# Fitting a nanobody to a PemK/MazF family toxin

Let us begin with an isoleucine. It sat on a loop of our target, a PemK/MazF family toxin from a type II toxin-antitoxin system of Actinomycetes, and it offered a binder both a hydrophobic side chain to cover and a backbone to hydrogen bond with. Every structure and binding effect that follows came from computation, with nothing measured at the bench.

The target sequence: MRRGEIWTVLADGYARKPRPVVVVQNDEIEGFDSTVVCLMISFTSDDMTTRVKVPPTAQNGLIKISWVMTEKILAVHTSALGQRIGILEDDVMRQVEKKLAHVLAL

The starting nanobody: EVQLLESGGGEVQPGGSLRLSCAASGFTSSNYAMSWYRQAPGKQREWVSTISDDGTTLYAESVKGRFTISRDNAKNTLYLQMSSLRAEDTAVYYCAKIREQIEFGPKRESFYDYWGQGTLVTVKP

Predicted structure:
């Protein structure tokens, strides 16, 4: 998996709703059994400064307007990642990067 | 019982047009993303187009600008209007229903729980 890719996260147990996440970990960081992601949602958020709107495209594999939640950063074990759905457009990923820097006070 | 029935396929000259229909029964198709896929002889089945439950439309690059997906909610029917047809569009066309609660990944065949039997489109050389 590479930075900017959208993957499903496999929930524990059976037949759970798959959740989309975007990989935000630097590709230069290797040798771990986990990666750093931001959660995504597909419903309208309130005007939150930490969220980036993502229009659906064939490239990113979304079918509804979605948001990257840069305040919902987590490490996930690579075994919890299911299927690759697509990849964020570069301009969207640049916005995610700016929001992450803000969230982390960098 | 969920059923999907494609129709409207046939032979057409290059540059011609066809409209495919997919009659849905056993569910309300407007509650789900619905897709067209196609399979040319000897090839893997490939994604063509998706219409989401909110009306958003997506197209494979190879058909963008030539094909239009639409839906008539009153008739519970999905359409694919095809124009400027080419020999490479020759395929069996399938409609498919996305699984409950899936809101992404239209190119992942495993995300679809029901498929029609297909309708053949032949574009003459």
């Amino acid at each position: 998996m590479r930075r900017g890719e959208i993957w499903t996260v496999l929930a524990d147990g059976y037949a759970r709703k798959p959740r989309p996440v975007v990989v935000v970990q630097n590709d230069e960081i290797e040798g771990f059994d986990s990666t750093v992601v931001c959660l995504m949602i597909s419903f309208t958020s309130d005007d939150m400064t930490t969220r980036v709107k993502v229009p659906p495209t064939a490239q990113n594999g979304l079918i509804k307007i979605s948001w990257v939640m840069t305040e919902k950063i987590l490490a996930v074990h690579t075994s919890a990642l299911g299927q690759r759905i697509g990849i964020l457009e570069d301009d969207v990923m640049r916005q995610v990067e700016k929001k992450l820097a803000h969230v982390l006070a960098l | 019982e969920v059923q999907l029935l494609e129709s409207g396929g046939g032979e057409v000259q290059p540059g011609g047009s066809l409209r495919l229909s997919c009659a849905a029964s056993g569910f309300t198709s407007s509650n789900y993303a619905m897709s067209w896929y196609r399979q040319a002889p000897g090839k893997q089945r490939e994604w063509v187009s998706t219409i989401s439950d909110d009306g958003t439309t997506l197209y494979a690059e190879s058909v963008k600008g030539r094909f239009t997906i639409s839906r008539d909610n009153a008739k519970n029917t999905l359409y694919l209007q095809m124009s400027s047809l080419r020999a490479e569009d020759t395929a069996v066309y399938y409609c498919a229903k996305i699984r409950e609660q899936i809101e992404f990944g239209p190119k992942r065949e495993s995300f679809y729980d029901y498929w029609g039997q297909g309708t053949l489109v032949t574009v003459k050389p």

Numbering runs sequentially along each chain, without an antibody scheme. The isoleucine was target I63, and the nanobody met it with S52 and L58 from CDR2 and P106 from CDR3. Each variant was built on the best design so far, the parent, and compared with it.

## L58P and G105A

The first variant combined L58P in CDR2 with G105A in CDR3, and the predicted effect was strongly negative. In the parent, L58 lay against target P56, T57 and I63, while G105 formed a backbone hydrogen bond with target G61. The variant could not be placed reliably on the toxin. Proline restricts the backbone and alanine needs more room than glycine, so either could have disturbed the fit.

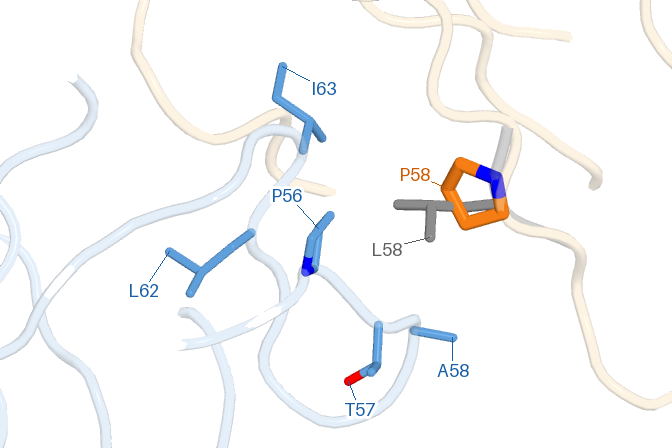
L58P is laid onto the parent's pose near target P56, T57 and I63, with the old side chain gray, the new one orange and target residues blue. Each close-up shows one of several predicted models, with close polar atoms joined by dashes; the text goes by what most predictions agree on, which may be fewer bonds.

## Q101D and F104I

Two CDR3 mutations, Q101D and F104I, had a large negative predicted effect. Q101 had rested on target K17, and the ring of F104 on target T8, P18, P20, L62 and I85. No dependable pose emerged. Aspartate would seem to suit a nearby lysine, so suspicion fell on the branched isoleucine, which may have covered that largely nonpolar patch poorly.

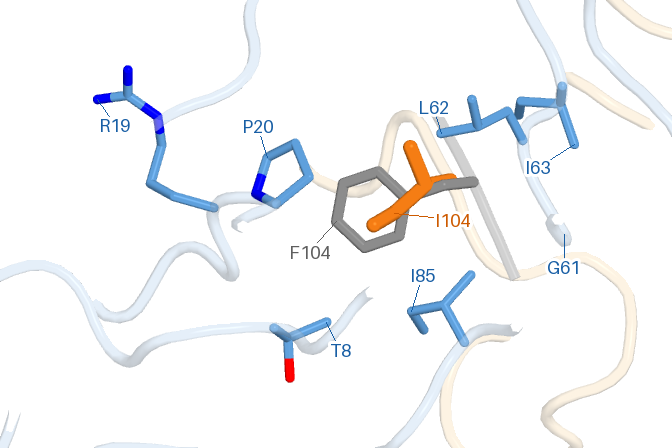
F104I is shown among target T8, P20, L62 and I85.

## Q101G and R108Y

With Q101G and R108Y, both in CDR3, the predicted effect was positive. R108 had leaned on target Q83. The tyrosine kept that contact, extended onto R84 and hydrogen bonded to its backbone, while G101 only grazed target K17. Binder E103 gave up its salt bridge to K17 and settled against target K64, and binder K107 and S110 lost their hydrogen bonds to target A58 and Q83.

A neutral ring plausibly suited the neighborhood of a target arginine better than another positive charge did, although the glycine may also have helped. Both mutations were carried forward.

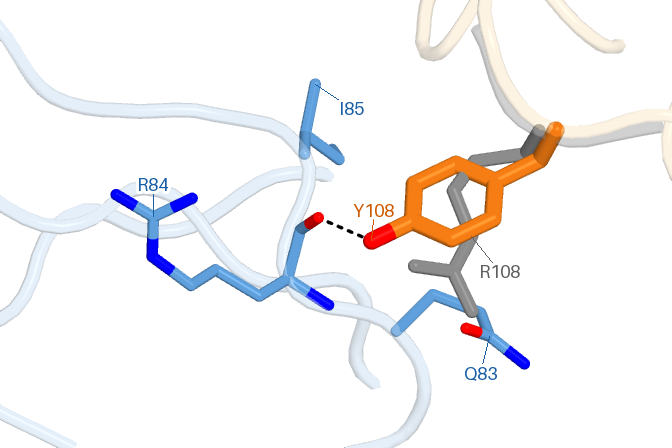
R108Y appears beside target Q83, R84 and I85.

## D53S, T56S and Y59D

The CDR2 trio D53S, T56S and Y59D was roughly neutral in its predicted effect. Serine 53 lost the salt bridge to target K64, serine 56 left target P56, and position 59 remained marginal to target A58. Binder E103 also lost its polar links to target S42 and K64, and binder P106 came off target G61. The contacts did not explain why these losses cost so little. The parent stayed.

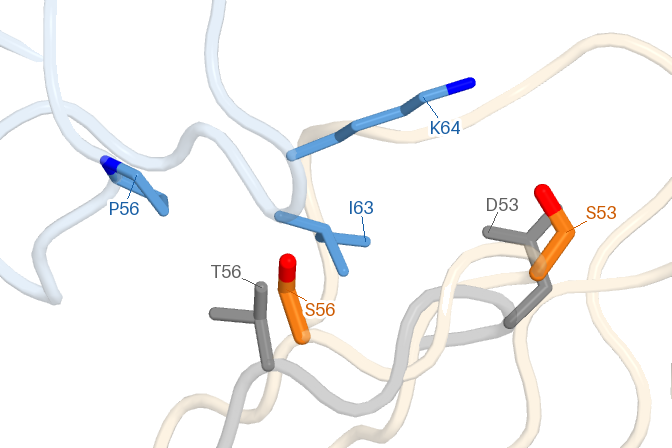
T56S and D53S are drawn with target P56, I63 and K64.

## D53Q and G105Y

Pairing D53Q with G105Y gave a sharply negative predicted effect. The parent's salt bridge to target K64 and backbone bond to target G61 gave way to an uncertain pose. Since the previous variant had tolerated losing the charge at 53, the likelier cause was a bulky ring where there had been no side chain.

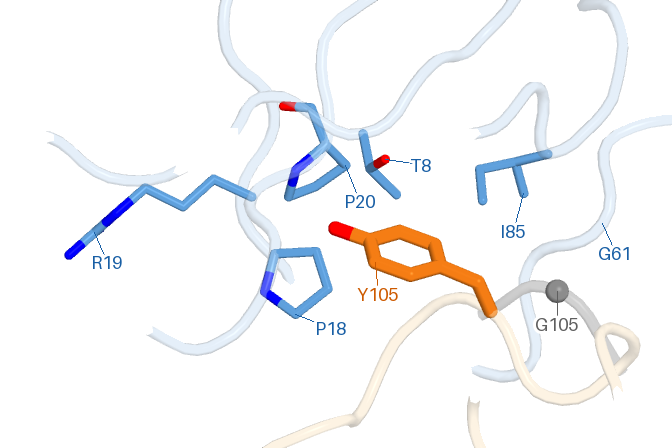
G105Y is shown near target T8, P20, G61 and I85.

## S52R and G105A

For S52R with G105A, the prediction was again strongly negative. The small S52 had touched target I63 and hydrogen bonded to its backbone, and G105 had bonded to target G61. The variant found no convincing placement. Arginine may have been too long for that spot, but G105A had now appeared in two steep declines with different partners, hinting that even a methyl group was costly.

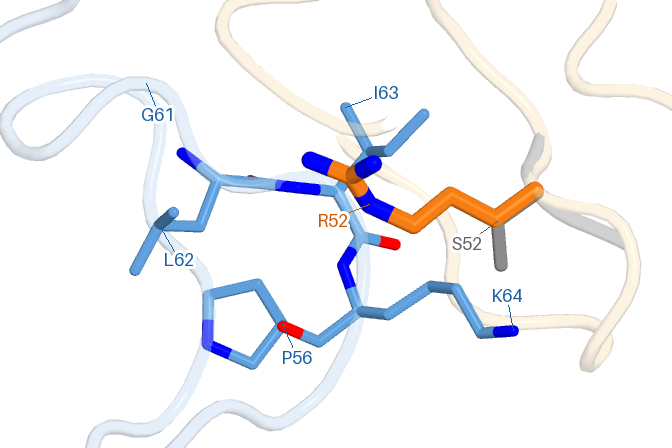
S52R is overlaid on the parent's pose beside target L62, I63 and K64.

## T50N and F104L

A large negative predicted effect followed T50N in CDR2 and F104L in CDR3. T50 had scarcely reached target I63, whereas F104 had spread across the patch around target P20 and I85. The new contacts could not be trusted. Leucine preserves hydrophobicity, so if position 104 was responsible, size and shape probably mattered too.

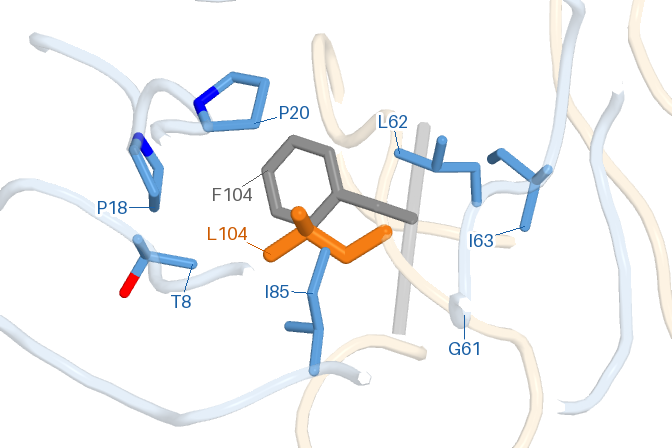
F104L is seen against target T8, P18, P20, L62 and I85.

## S52N, E103Y and F111T

Next came S52N, E103Y and F111T, whose joint predicted effect was positive. E103 had made a hydrogen bond to target S42 and a salt bridge to K64. Tyrosine instead lay across target P20, I41, S42 and K64, and its backbone bonded to that of I63. N52 preserved the serine's contacts with I63, while T111 let go of target Q83. Binder K107 regained its bond to target A58, and binder D53 lost its salt bridge.

Broader packing at 103 may have outweighed the lost charge pairs, which often contribute little when exposed to water. All three mutations entered the new parent.

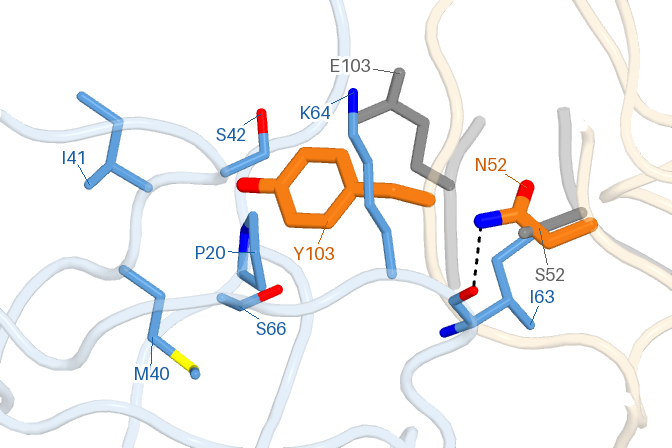
E103Y and S52N are shown with target P20, I41, S42, I63 and K64.

## R99K, F104V and Y108R

Together, R99K, F104V and Y108R produced a heavily negative predicted effect. R99 had held no stable contact, but the other mutations removed the rings that covered target P20 and I85 on one hand and Q83 and R84 on the other. No reliable pose remained. Losing that aromatic surface seemed the more probable cause.

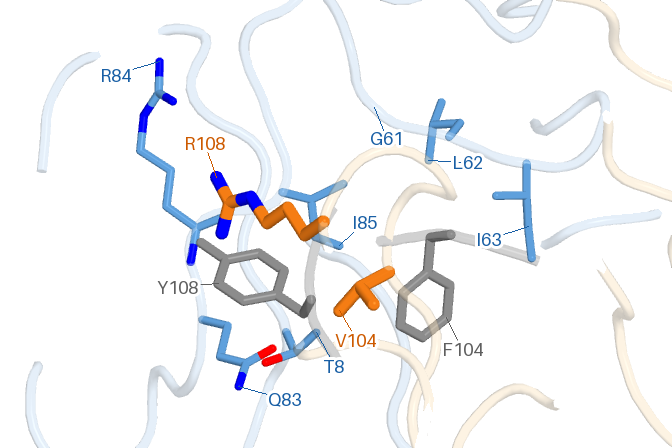
F104V and Y108R appear with target T8, L62, Q83, R84 and I85.

## G105W and P106N

The predicted effect of G105W with P106N was strongly negative. In the parent, this glycine and proline hugged the target loop, the first bonding to G61 and the second resting on G61 and I63. The variant's placement was unresolved. Glycine and proline often shape tight turns, so replacing both may have changed the path of CDR3.

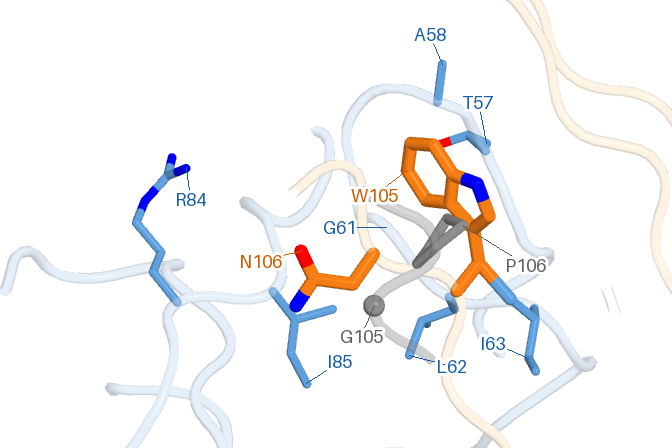
G105W and P106N are drawn near target G61, I63 and I85.

## I98Y and E100Q

Earlier in CDR3, I98Y and E100Q had a negative predicted effect. Tyrosine turned a glancing contact with target I63 into real packing, while position 100 lost its faint touch on target K17. Meanwhile, binder Y103 came away from target I41, and binder K107 lost its bond to target A58. The added contact may have come at the expense of better ones.

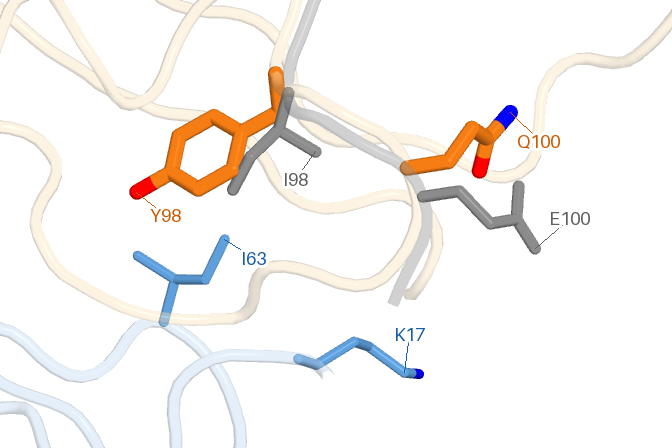
I98Y and E100Q are shown with target K17 and I63.

## Y103G and F104T

When Y103G was combined with F104T, the predicted effect was severely negative. These neighboring rings had covered a surface running from target I41 and K64 through P20 to I85, and without them no credible pose was found. Glycine and threonine were presumably too small to replace that packing.

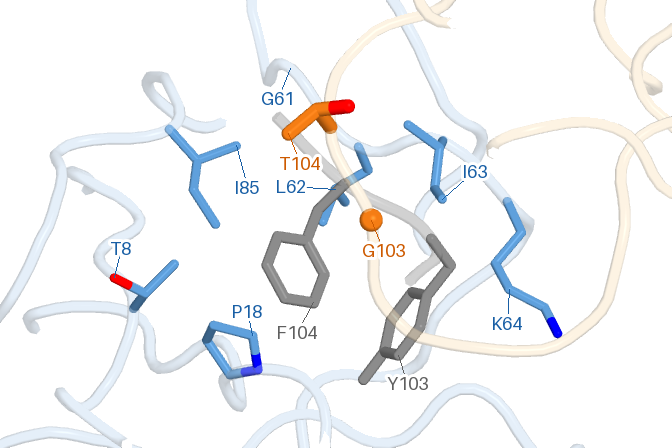
Y103G and F104T appear among target T8, L62, I63, K64 and I85.

## N52S and I102Y

N52S, a return to serine, came with I102Y in CDR3, and the prediction was positive. S52 kept the hydrogen bond to the backbone of target I63 but no longer packed against that residue. Y102 rested on target P18, as isoleucine had.

The gains lay elsewhere in CDR2: T50 met target I63, T56 met target P56, and D53 recovered its salt bridge to target K64. Binder F104, however, lost target L62. The smaller serine may have let CDR2 settle closer, though its share could not be separated from the tyrosine's. Both mutations were kept.

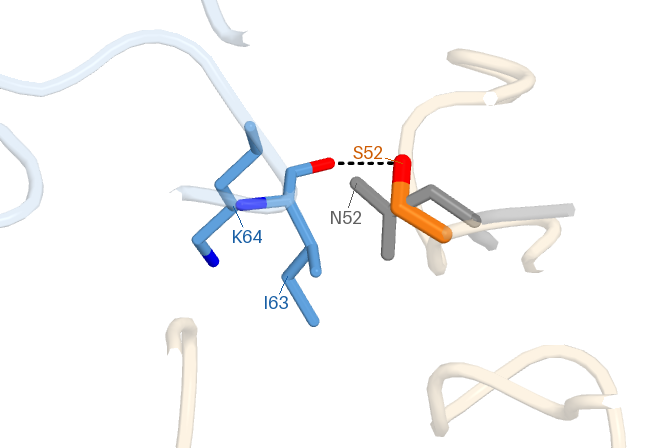
N52S is seen beside target I63 and K64.

## F104M and G105L

F104M and G105L carried a large negative predicted effect. Here the new contacts could be read. Methionine retained target P20 and I85, lost T8 and picked up P18 and L62. Leucine kept the backbone bond to target G61 and added packing on I85. Next door, however, binder Y103 lost target I41 and S66, along with the hydrogen bond it made in the parent to the backbone of target M40. Fitting the new side chains may have pulled this neighbor out of place.

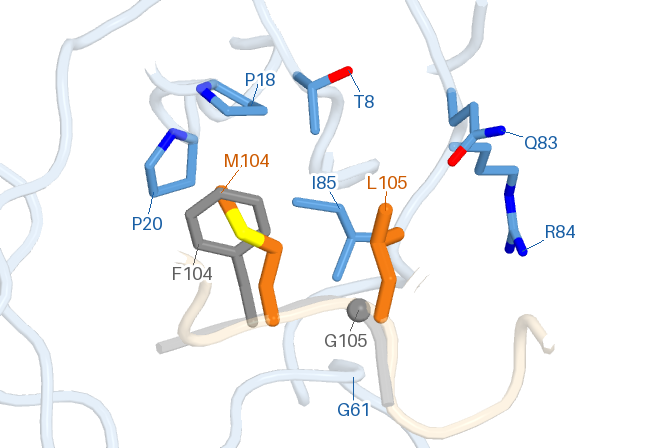
F104M and G105L are shown with target T8, P18, P20, G61 and I85.

## T56I, Y103E and Y108N

The variant bearing T56I, Y103E and Y108N came out negative in the prediction. Position 56 still touched target P56. Glutamate 103 kept the backbone bond to target I63 and made polar links to S42 and K64, but surrendered the tyrosine's wide footprint. N108 still bonded to the backbone of target R84, yet no longer covered Q83, R84 or I85. Binder T50 and S52 also lost their holds on I63. Polar bonds apparently did not make up for the missing rings.

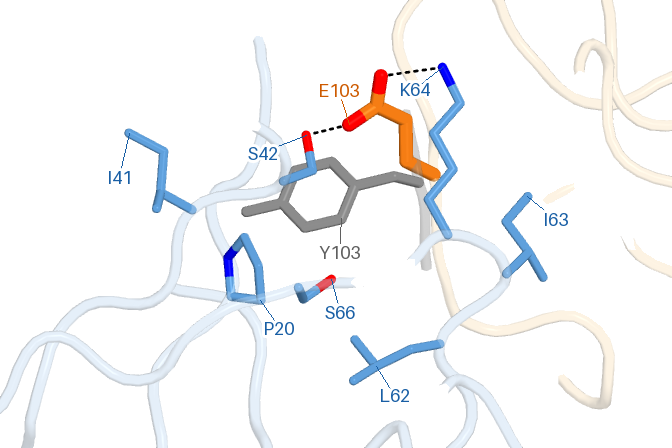
Y103E is drawn against target P20, I41, S42, K64 and S66.

## Y103E, F104Y and P106N

With Y103E, F104Y and P106N, the predicted effect was strongly negative. Glutamate again traded broad packing for polar links. Y104 kept the phenylalanine's contacts and added target L62, while N106 held target I63 but lost G61. CDR2 also shed contacts with target P56 and I63. The decline was steeper than in the previous variant, so the added hydroxyl or the missing proline may have carried a further cost.

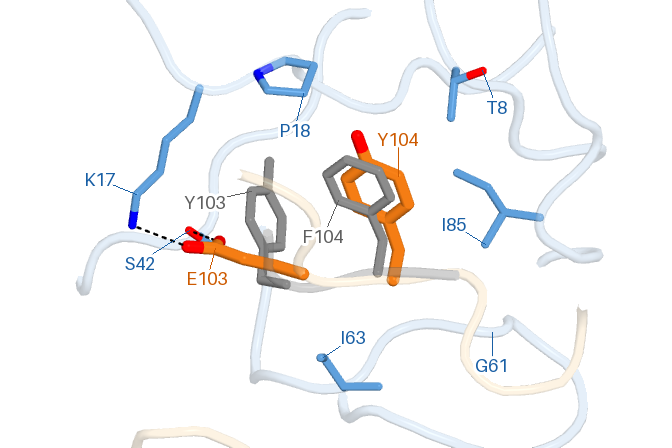
Y103E and F104Y appear near target T8, S42, I63 and I85.

## Y103E and Y108H

Combining Y103E with Y108H had a negative predicted effect. E103 showed the same reduced footprint. Histidine retained target Q83 and the bond to the backbone of R84, but lost the packing on R84 and I85. Other contacts shifted in both directions. The smaller ring seemed only a partial substitute, although glutamate alone might have explained the result.

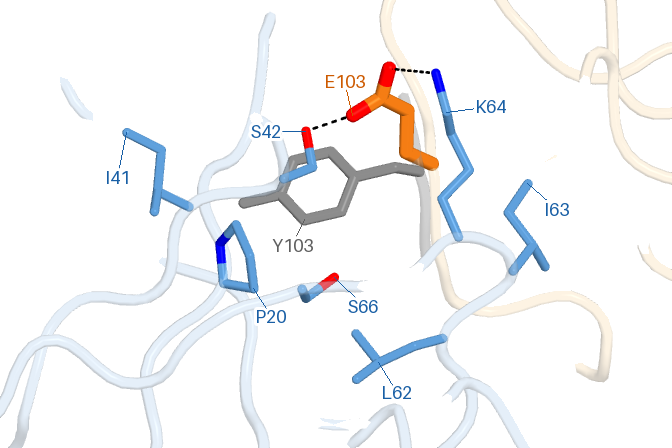
Y103E is shown among target P20, I41, S42, I63 and K64.

## The design with Q101G, I102Y, E103Y, R108Y and F111T

The best design overall was the variant made by N52S and I102Y. It differed from the start by these five CDR3 mutations, their combined predicted effect was strongly positive, and its interface was modelled with confidence.

Its sequence: EVQLLESGGGEVQPGGSLRLSCAASGFTSSNYAMSWYRQAPGKQREWVSTISDDGTTLYAESVKGRFTISRDNAKNTLYLQMSSLRAEDTAVYYCAKIREGYYFGPKYESTYDYWGQGTLVTVKP

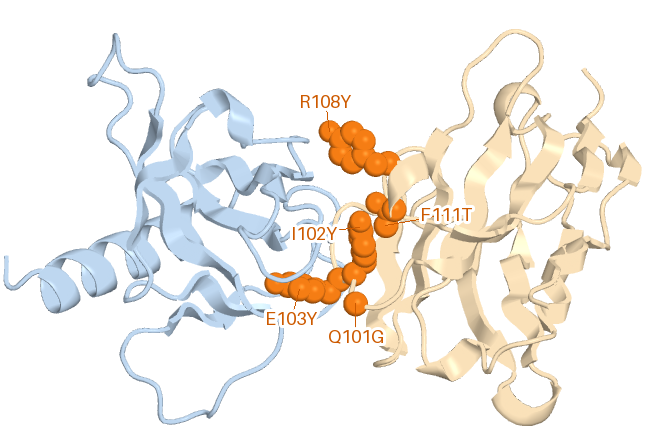
The whole final complex shows the target in pale blue and the binder in pale orange, with side chains that differ from the start as orange spheres.

So what did this target want? Mutations always came in groups, so preferences at single positions remained inferences. The predictions favored an aromatic CDR3, with tyrosine at 103 spreading over target P20, I41, S42 and K64, phenylalanine at 104 on target T8, P20 and I85, and tyrosine at 108 along target Q83 to I85. Both tyrosines combined packing with hydrogen bonds to the target backbone, and a further tyrosine was accommodated at 102, on target P18.

Around target G61 and I63, the predictions favored a close fit from binder G105 and P106, supported in CDR2 by a small polar residue at 52 and leucine at 58. Individual salt bridges seemed more negotiable. The changes they argued against were shrinking the rings at 103 and 108, replacing F104 even with a similar residue, disturbing P106, and putting a side chain on position 105.